Scientist: What surface does the binder cover on this YecA family protein?

The target sequence is: MTQNSQGTTARPKLDDKAFEAFIRARRPASPIWSMSGLDGYLTALIIGPKFIDPRKWIPELTGPDALNLPMETTEHRAVQTIVAEYNRISASLSETPKDHRPRFTRIDDQTFDIFDWDLCFLLGTGYAPRLWQPVLRGHAVTGDIIAPIRKLGEAKRKVTSQDAADVAEALVNIRTYFMPKRAKQKF

The starting minibinder is: DKEYEEYKKEMKKLLELFLKLLDIIYERMIKNAENEEDIKQIEEYIEKHKKEIYEDLKELDEE

The two are predicted to dock like this:
Amino acid sequence: MTQNSQGTTARPKLDDKAFEAFIRARRPASPIWSMSGLDGYLTALIIGPKFIDPRKWIPELTGPDALNLPMETTEHRAVQTIVAEYNRISASLSETPKDHRPRFTRIDDQTFDIFDWDLCFLLGTGYAPRLWQPVLRGHAVTGDIIAPIRKLGEAKRKVTSQDAADVAEALVNIRTYFMPKRAKQKF
Amino acid sequence: DKEYEEYKKEMKKLLELFLKLLDIIYERMIKNAENEEDIKQIEEYIEKHKKEIYEDLKELDEE
């Protein structure tokens, strides 16, 4: 049995399997459904042109009440998973960008499915579409990221480790592009 | 001027892409629906976000 079945005081964040089970069972339905989707969604929020208040986007993922529920609940633990992933991605991009890798879904030793990541990344850009537009319209810096969306009807979802590294480099470049705009925003 | 008209043209394409993204998200959400109430909530969620995009498109045409 997991630690949660005993009703103790403190609960750790949800692990990946438990988080995905929570998200897929959520009612009303969540727009994400996997850790890969979460990574894409959060990456857009982290590298984007302005800070988006977590009180605006966390309820979209976990349901409207999760931020108000007790620490022992699955909903609160799901929020802790989201915050932990946000912090991990942010630190990876700022402190060790050369090692950063998006969390695509592994198919086999050599290939990944980018679909969830890419879809949810683009969903995350929707919080500031006018500011994202120069990057998303097909700049040389961002062309690799937007290309899978343009090809959604072509079912080109599988990418290699090299493709993942190329996406990671593009994410670093996007973050650098937006950094001056983000620095002007006061907390 | 011509620079602003090009911006509007490209912004319209981006908003239309978001509409297509919402259709894809809808199909994924419906796949996990277990009953008619789930379907109803999914439809309301998707229609709310589509309405916001249509409003942005309308504002863009008026600019």

Colleague: It covers a largely hydrophobic helical face with charged edges, plus a neighboring proline-containing loop. Its first helix lies along that face, and its second passes the loop. All structures and outcomes here are computed, not measured. Each design is compared with the reference, the best so far.

Scientist: What does p.Tyr45Arg do in the binder's second helix?

Colleague: Predicted binding is greatly reduced. Tyr45 rests against target Pro31 and hydrogen-bonds to Glu60, whereas the arginine design cannot be placed reliably. Arginine could pair with glutamate, but probably cannot replace an aromatic ring against proline.

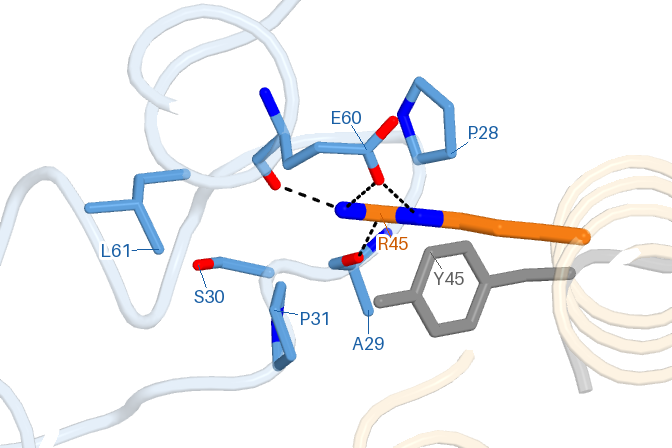
The p.Tyr45Arg site near target Pro31 and Glu60, with the old side chain gray, the new one orange and target residues blue. Only one of the repeated predictions is pictured each time, with dashes for its possible hydrogen bonds; the discussion ignores those that don't recur across predictions.

Scientist: And p.Met11Pro, in the first helix?

Colleague: It scores far below the reference. Met11 lies against target Pro129, Arg130 and Gln133; with proline, the binder's position is uncertain. Proline lacks both methionine's reach and a backbone NH, so it may disrupt the helix too.

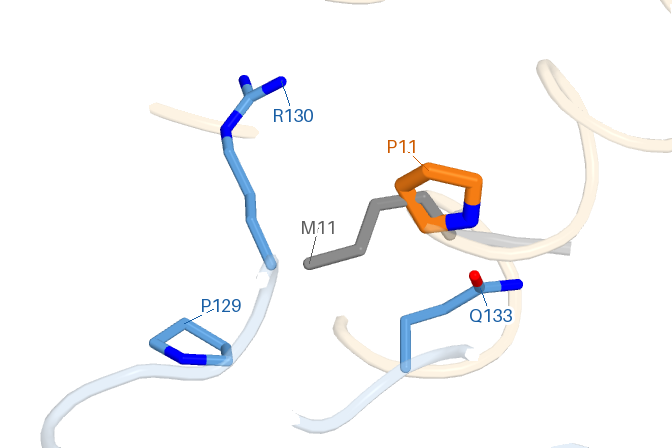
The p.Met11Pro variant laid onto the earlier pose, beside target Pro129, Arg130 and Gln133.

Scientist: How does p.Arg28Trp fare?

Colleague: The modelled interface deteriorates sharply. Binder Arg28 contacts target Trp33 and Phe115 and forms a salt bridge with Asp116. Tryptophan yields no dependable placement, perhaps because its rigid bulk cannot fit where a flexible chain does.

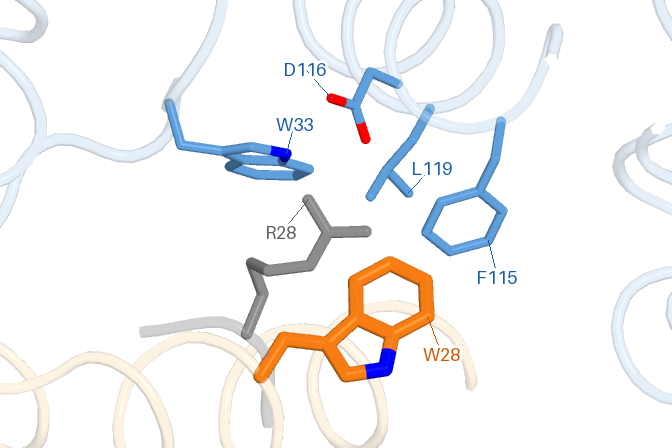
The p.Arg28Trp variant laid onto the earlier pose, near target Trp33, Phe115 and Asp116.

Scientist: What about p.Leu21Val?

Colleague: It is predicted to strengthen binding and becomes the reference. Valine keeps leucine's contacts with target Leu119 and Leu122 but loses Ile149, while binder Leu17 now reaches Leu122. The shorter hydrophobic side chain may let the helix settle more comfortably.

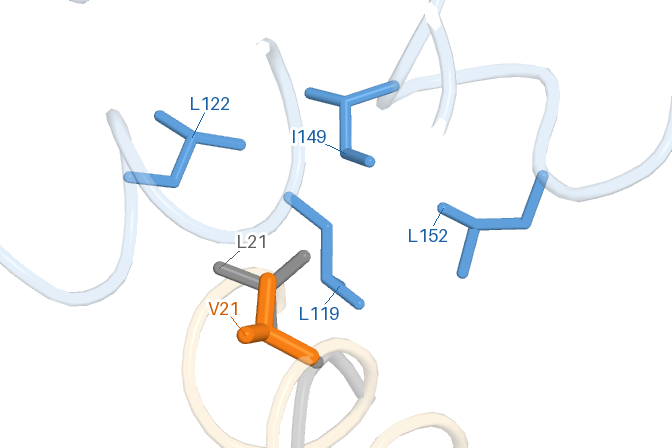
The p.Leu21Val site with target Leu119, Leu122, Ile149 and Leu152.

Scientist: And p.Asp56Asn, in the second helix?

Colleague: Predicted binding is essentially unchanged, so the reference stays. Either side chain only grazes target Arg130, suggesting this charge matters little. Binder Tyr45 also loses its hydrogen bond to Glu60 without evident cost.

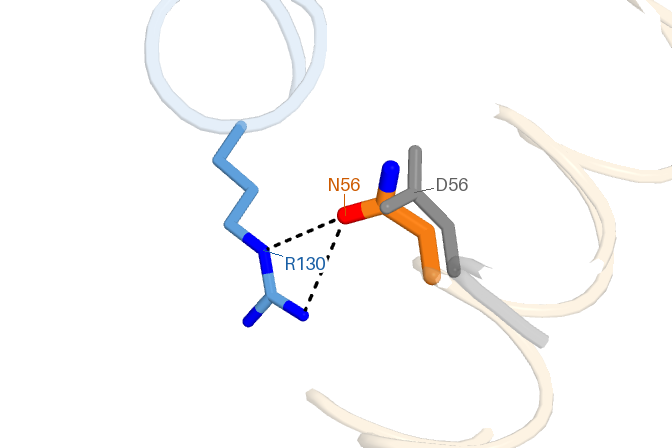
The p.Asp56Asn site near target Arg130.

Scientist: What happens with p.Tyr45Leu?

Colleague: That design is predicted to bind far more weakly. Leucine loses the Pro31 contact and the hydrogen bond, merely brushing target Glu60. Since neither arginine nor leucine substitutes well, and the hydrogen bond seems dispensable, I infer that the ring matters most.

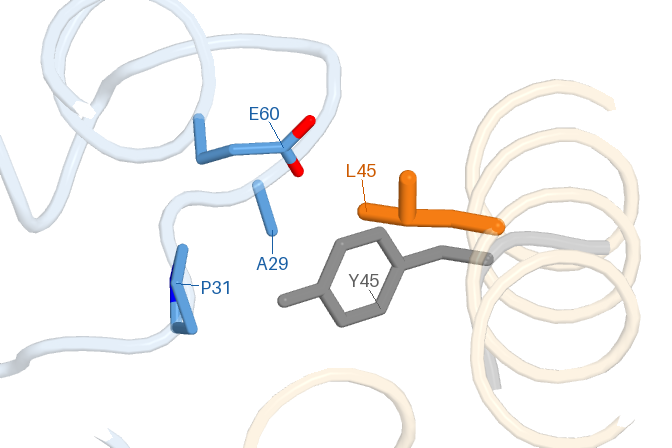
The p.Tyr45Leu site with target Ala29, Pro31 and Glu60.

Scientist: How about p.Phe18His, in the first helix?

Colleague: The modelled interface improves, and the edit is carried forward. Histidine keeps phenylalanine's contacts with target Gly126 and Pro129, adding hydrogen bonds to Thr125 and the Leu122 backbone. A polar ring apparently suits this spot. Binder Val21 also gains Leu123, while Tyr45's bond to Glu60 drops out.

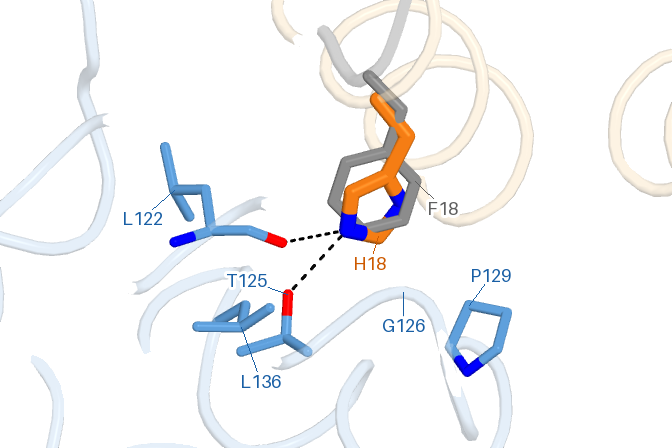
The p.Phe18His site with target Leu122, Thr125, Gly126 and Pro129.

Scientist: And p.Lys48Arg, in the second helix?

Colleague: It scores about level with the reference and is not kept. Both residues form a salt bridge with target Glu60, so either positive charge seems to serve. Binder Ile24 loses its Phe115 contact.

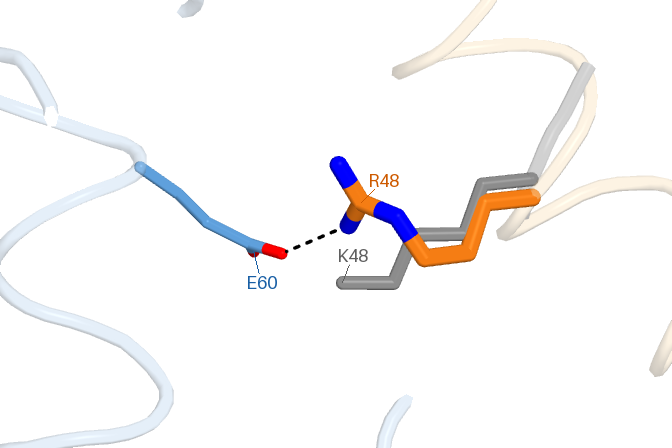
The p.Lys48Arg site beside target Glu60.

Scientist: What does p.Leu14Val+p.Arg28Gln do?

Colleague: Predicted binding is improved, making this the reference. Val14 keeps target Gln133 and Leu136 but trades Pro129 for Arg137. Gln28 retains Trp33 and Phe115 without the Asp116 salt bridge, so that bridge appears optional.

Binder Glu10 gains a salt bridge with Arg137, although Lys13 brings a like charge close to it, and His18 loses its bond to the Leu122 backbone. Neither edit appears alone, so neither can take the credit.

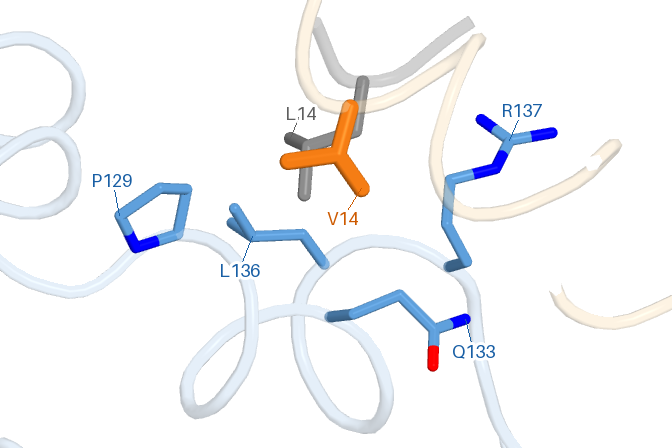
The p.Leu14Val site with target Pro129, Gln133, Leu136 and Arg137.

Scientist: What about p.Lys48Arg on this reference?

Colleague: Predicted binding stays about the same, and lysine remains. Here Lys48 hardly reaches target Glu60; arginine makes a salt bridge with it, but binder Tyr45 loses its bond to that glutamate. The changes may offset each other.

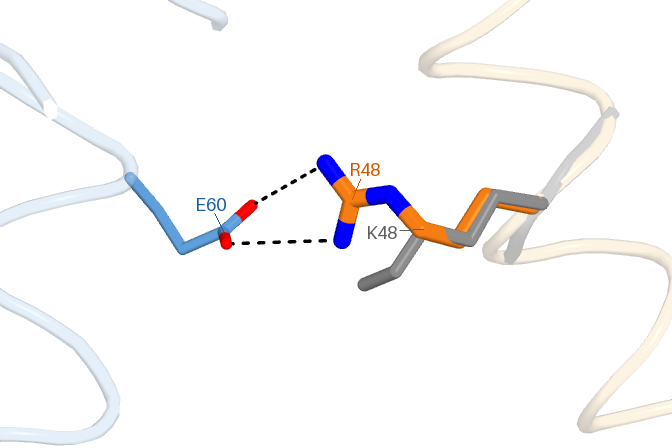
The p.Lys48Arg site and target Glu60.

Scientist: And p.Glu34Gly, in the loop between the binder's helices?

Colleague: The modelled interface is neither better nor worse, so the reference holds. Glycine gives up a salt bridge with target Arg27 and scarcely contacts it. That pairing may add little because binder Asp38 also engages Arg27.

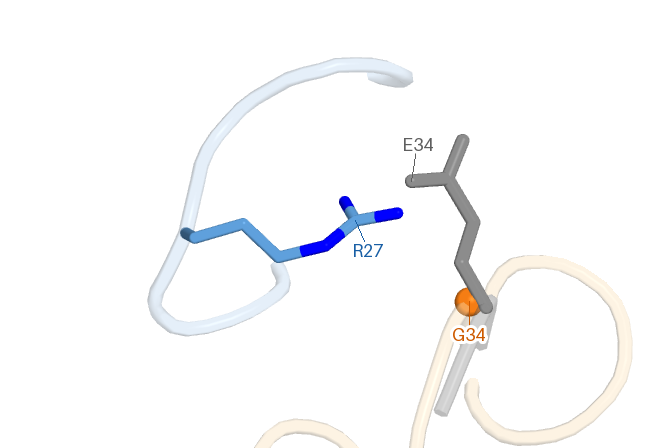
The p.Glu34Gly site near target Arg27.

Scientist: How does p.Asn32Phe+p.Glu34Gly compare?

Colleague: It scores much like the reference, which stays. Phe32, ending the first helix, preserves the backbone hydrogen bond to target Arg27 and adds contacts with Arg24 and Trp33. Gly34 again lacks the salt bridge, and binder Gln41 loses Pro28. Since glycine alone is neutral, the added ring seems to bring no net gain.

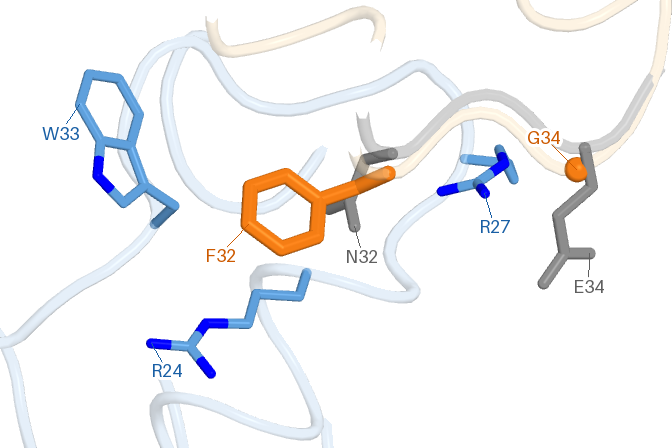
The p.Asn32Phe+p.Glu34Gly sites with target Arg24, Arg27 and Trp33.

Scientist: What about p.Gln28Val+p.Gln41Asp?

Colleague: The pair is predicted to weaken binding greatly. Gln28 contacts target Trp33 and Phe115, and Gln41 contacts Pro28; neither replacement keeps a consistent partner. The binder shifts, also losing its Glu10 bridge to Arg137 and Met11 contact with Pro129. Shortening both side chains may loosen its hold, but their separate effects are unknown.

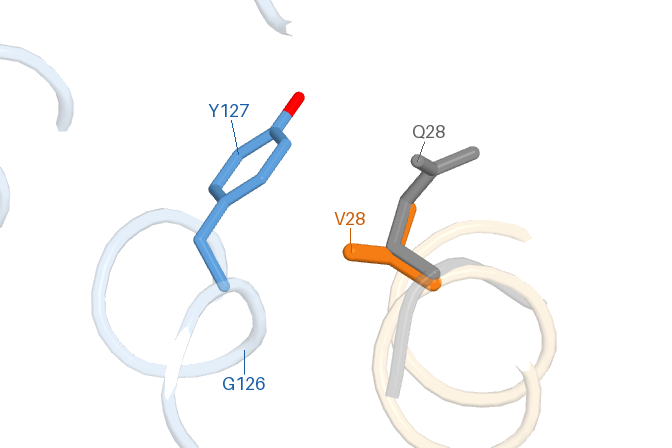
The p.Gln28Val site near target Gly126 and Tyr127, with the old binder laid onto the new pose.

Scientist: And p.Glu34Arg?

Colleague: Predicted binding shows no real change, and glutamate stays. The salt bridge with target Arg27 gives way to contact between two positive side chains. Tolerance of both glycine and charge reversal suggests this loop position contributes little.

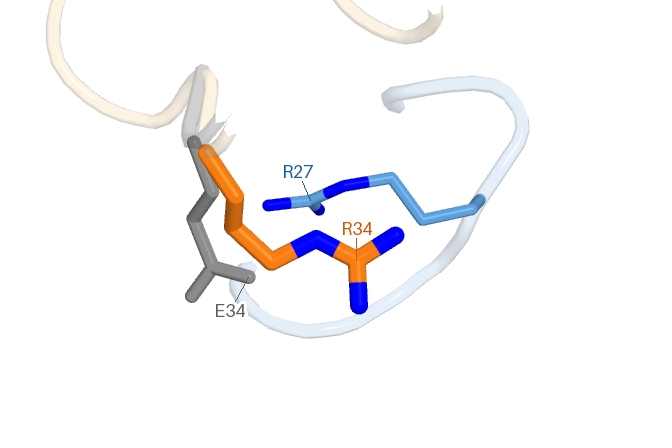
The p.Glu34Arg site beside target Arg27.

Scientist: What happens with p.Ile25Ala+p.Gln28Val?

Colleague: It scores below the reference and is set aside. Binder Ile25 spans target Pro31, Trp33, Leu119 and Leu123, whereas alanine reaches only Leu123. Val28 here retains Trp33 and Phe115. Binder Lys48 gains a bridge to Glu60 as Tyr45 loses its bond. Lost hydrophobic contact at position 25 is a plausible cause, but Val28 occurs in two lower-scoring pairs and may contribute.

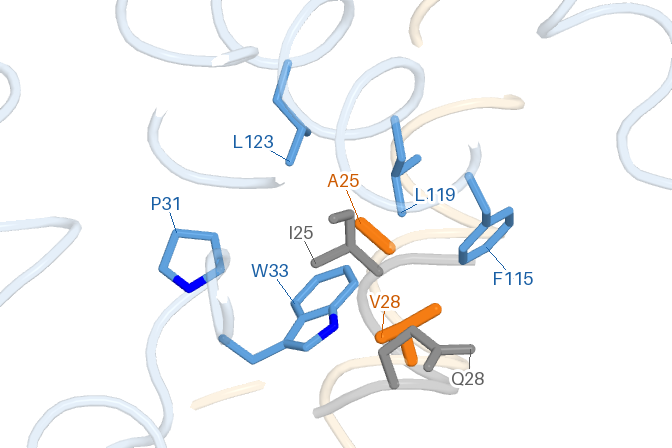
The p.Ile25Ala+p.Gln28Val sites with target Pro31, Trp33, Phe115, Leu119 and Leu123.

Scientist: Which design is best overall?

Colleague: The one carrying p.Leu14Val+p.Phe18His+p.Leu21Val+p.Arg28Gln. It is predicted to bind far more tightly than the start, with a confidently modelled interface.

Its sequence is: DKEYEEYKKEMKKVLELHLKVLDIIYEQMIKNAENEEDIKQIEEYIEKHKKEIYEDLKELDEE

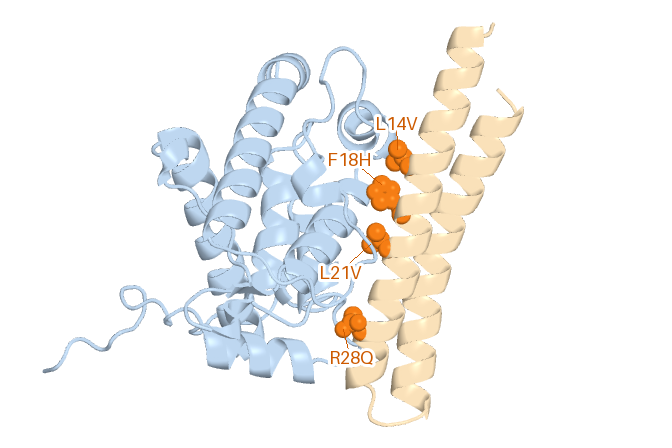
The final complex, with the target pale blue, the binder pale orange and side chains that differ from the start as orange spheres.

Scientist: So what does this target want from a binder?

Colleague: The predictions favor compact, hydrophobic Val21 against target Leu119, Leu122 and Leu123, and a hydrogen-bonding ring, His18, beside Thr125. They favor keeping Met11 against Pro129, aromatic Tyr45 against Pro31, and probably Ile25 between the target's loop and helical face. Val14 near Leu136 and Gln28 against Trp33 and Phe115 are favored as a pair.

The charge edits at binder positions 34 and 56, the swap at 48 and the added ring at 32 offer no predicted gain. The predictions argue against proline at 11, tryptophan at 28, arginine or leucine at 45, and combining Val28 with Ala25 or Asp41.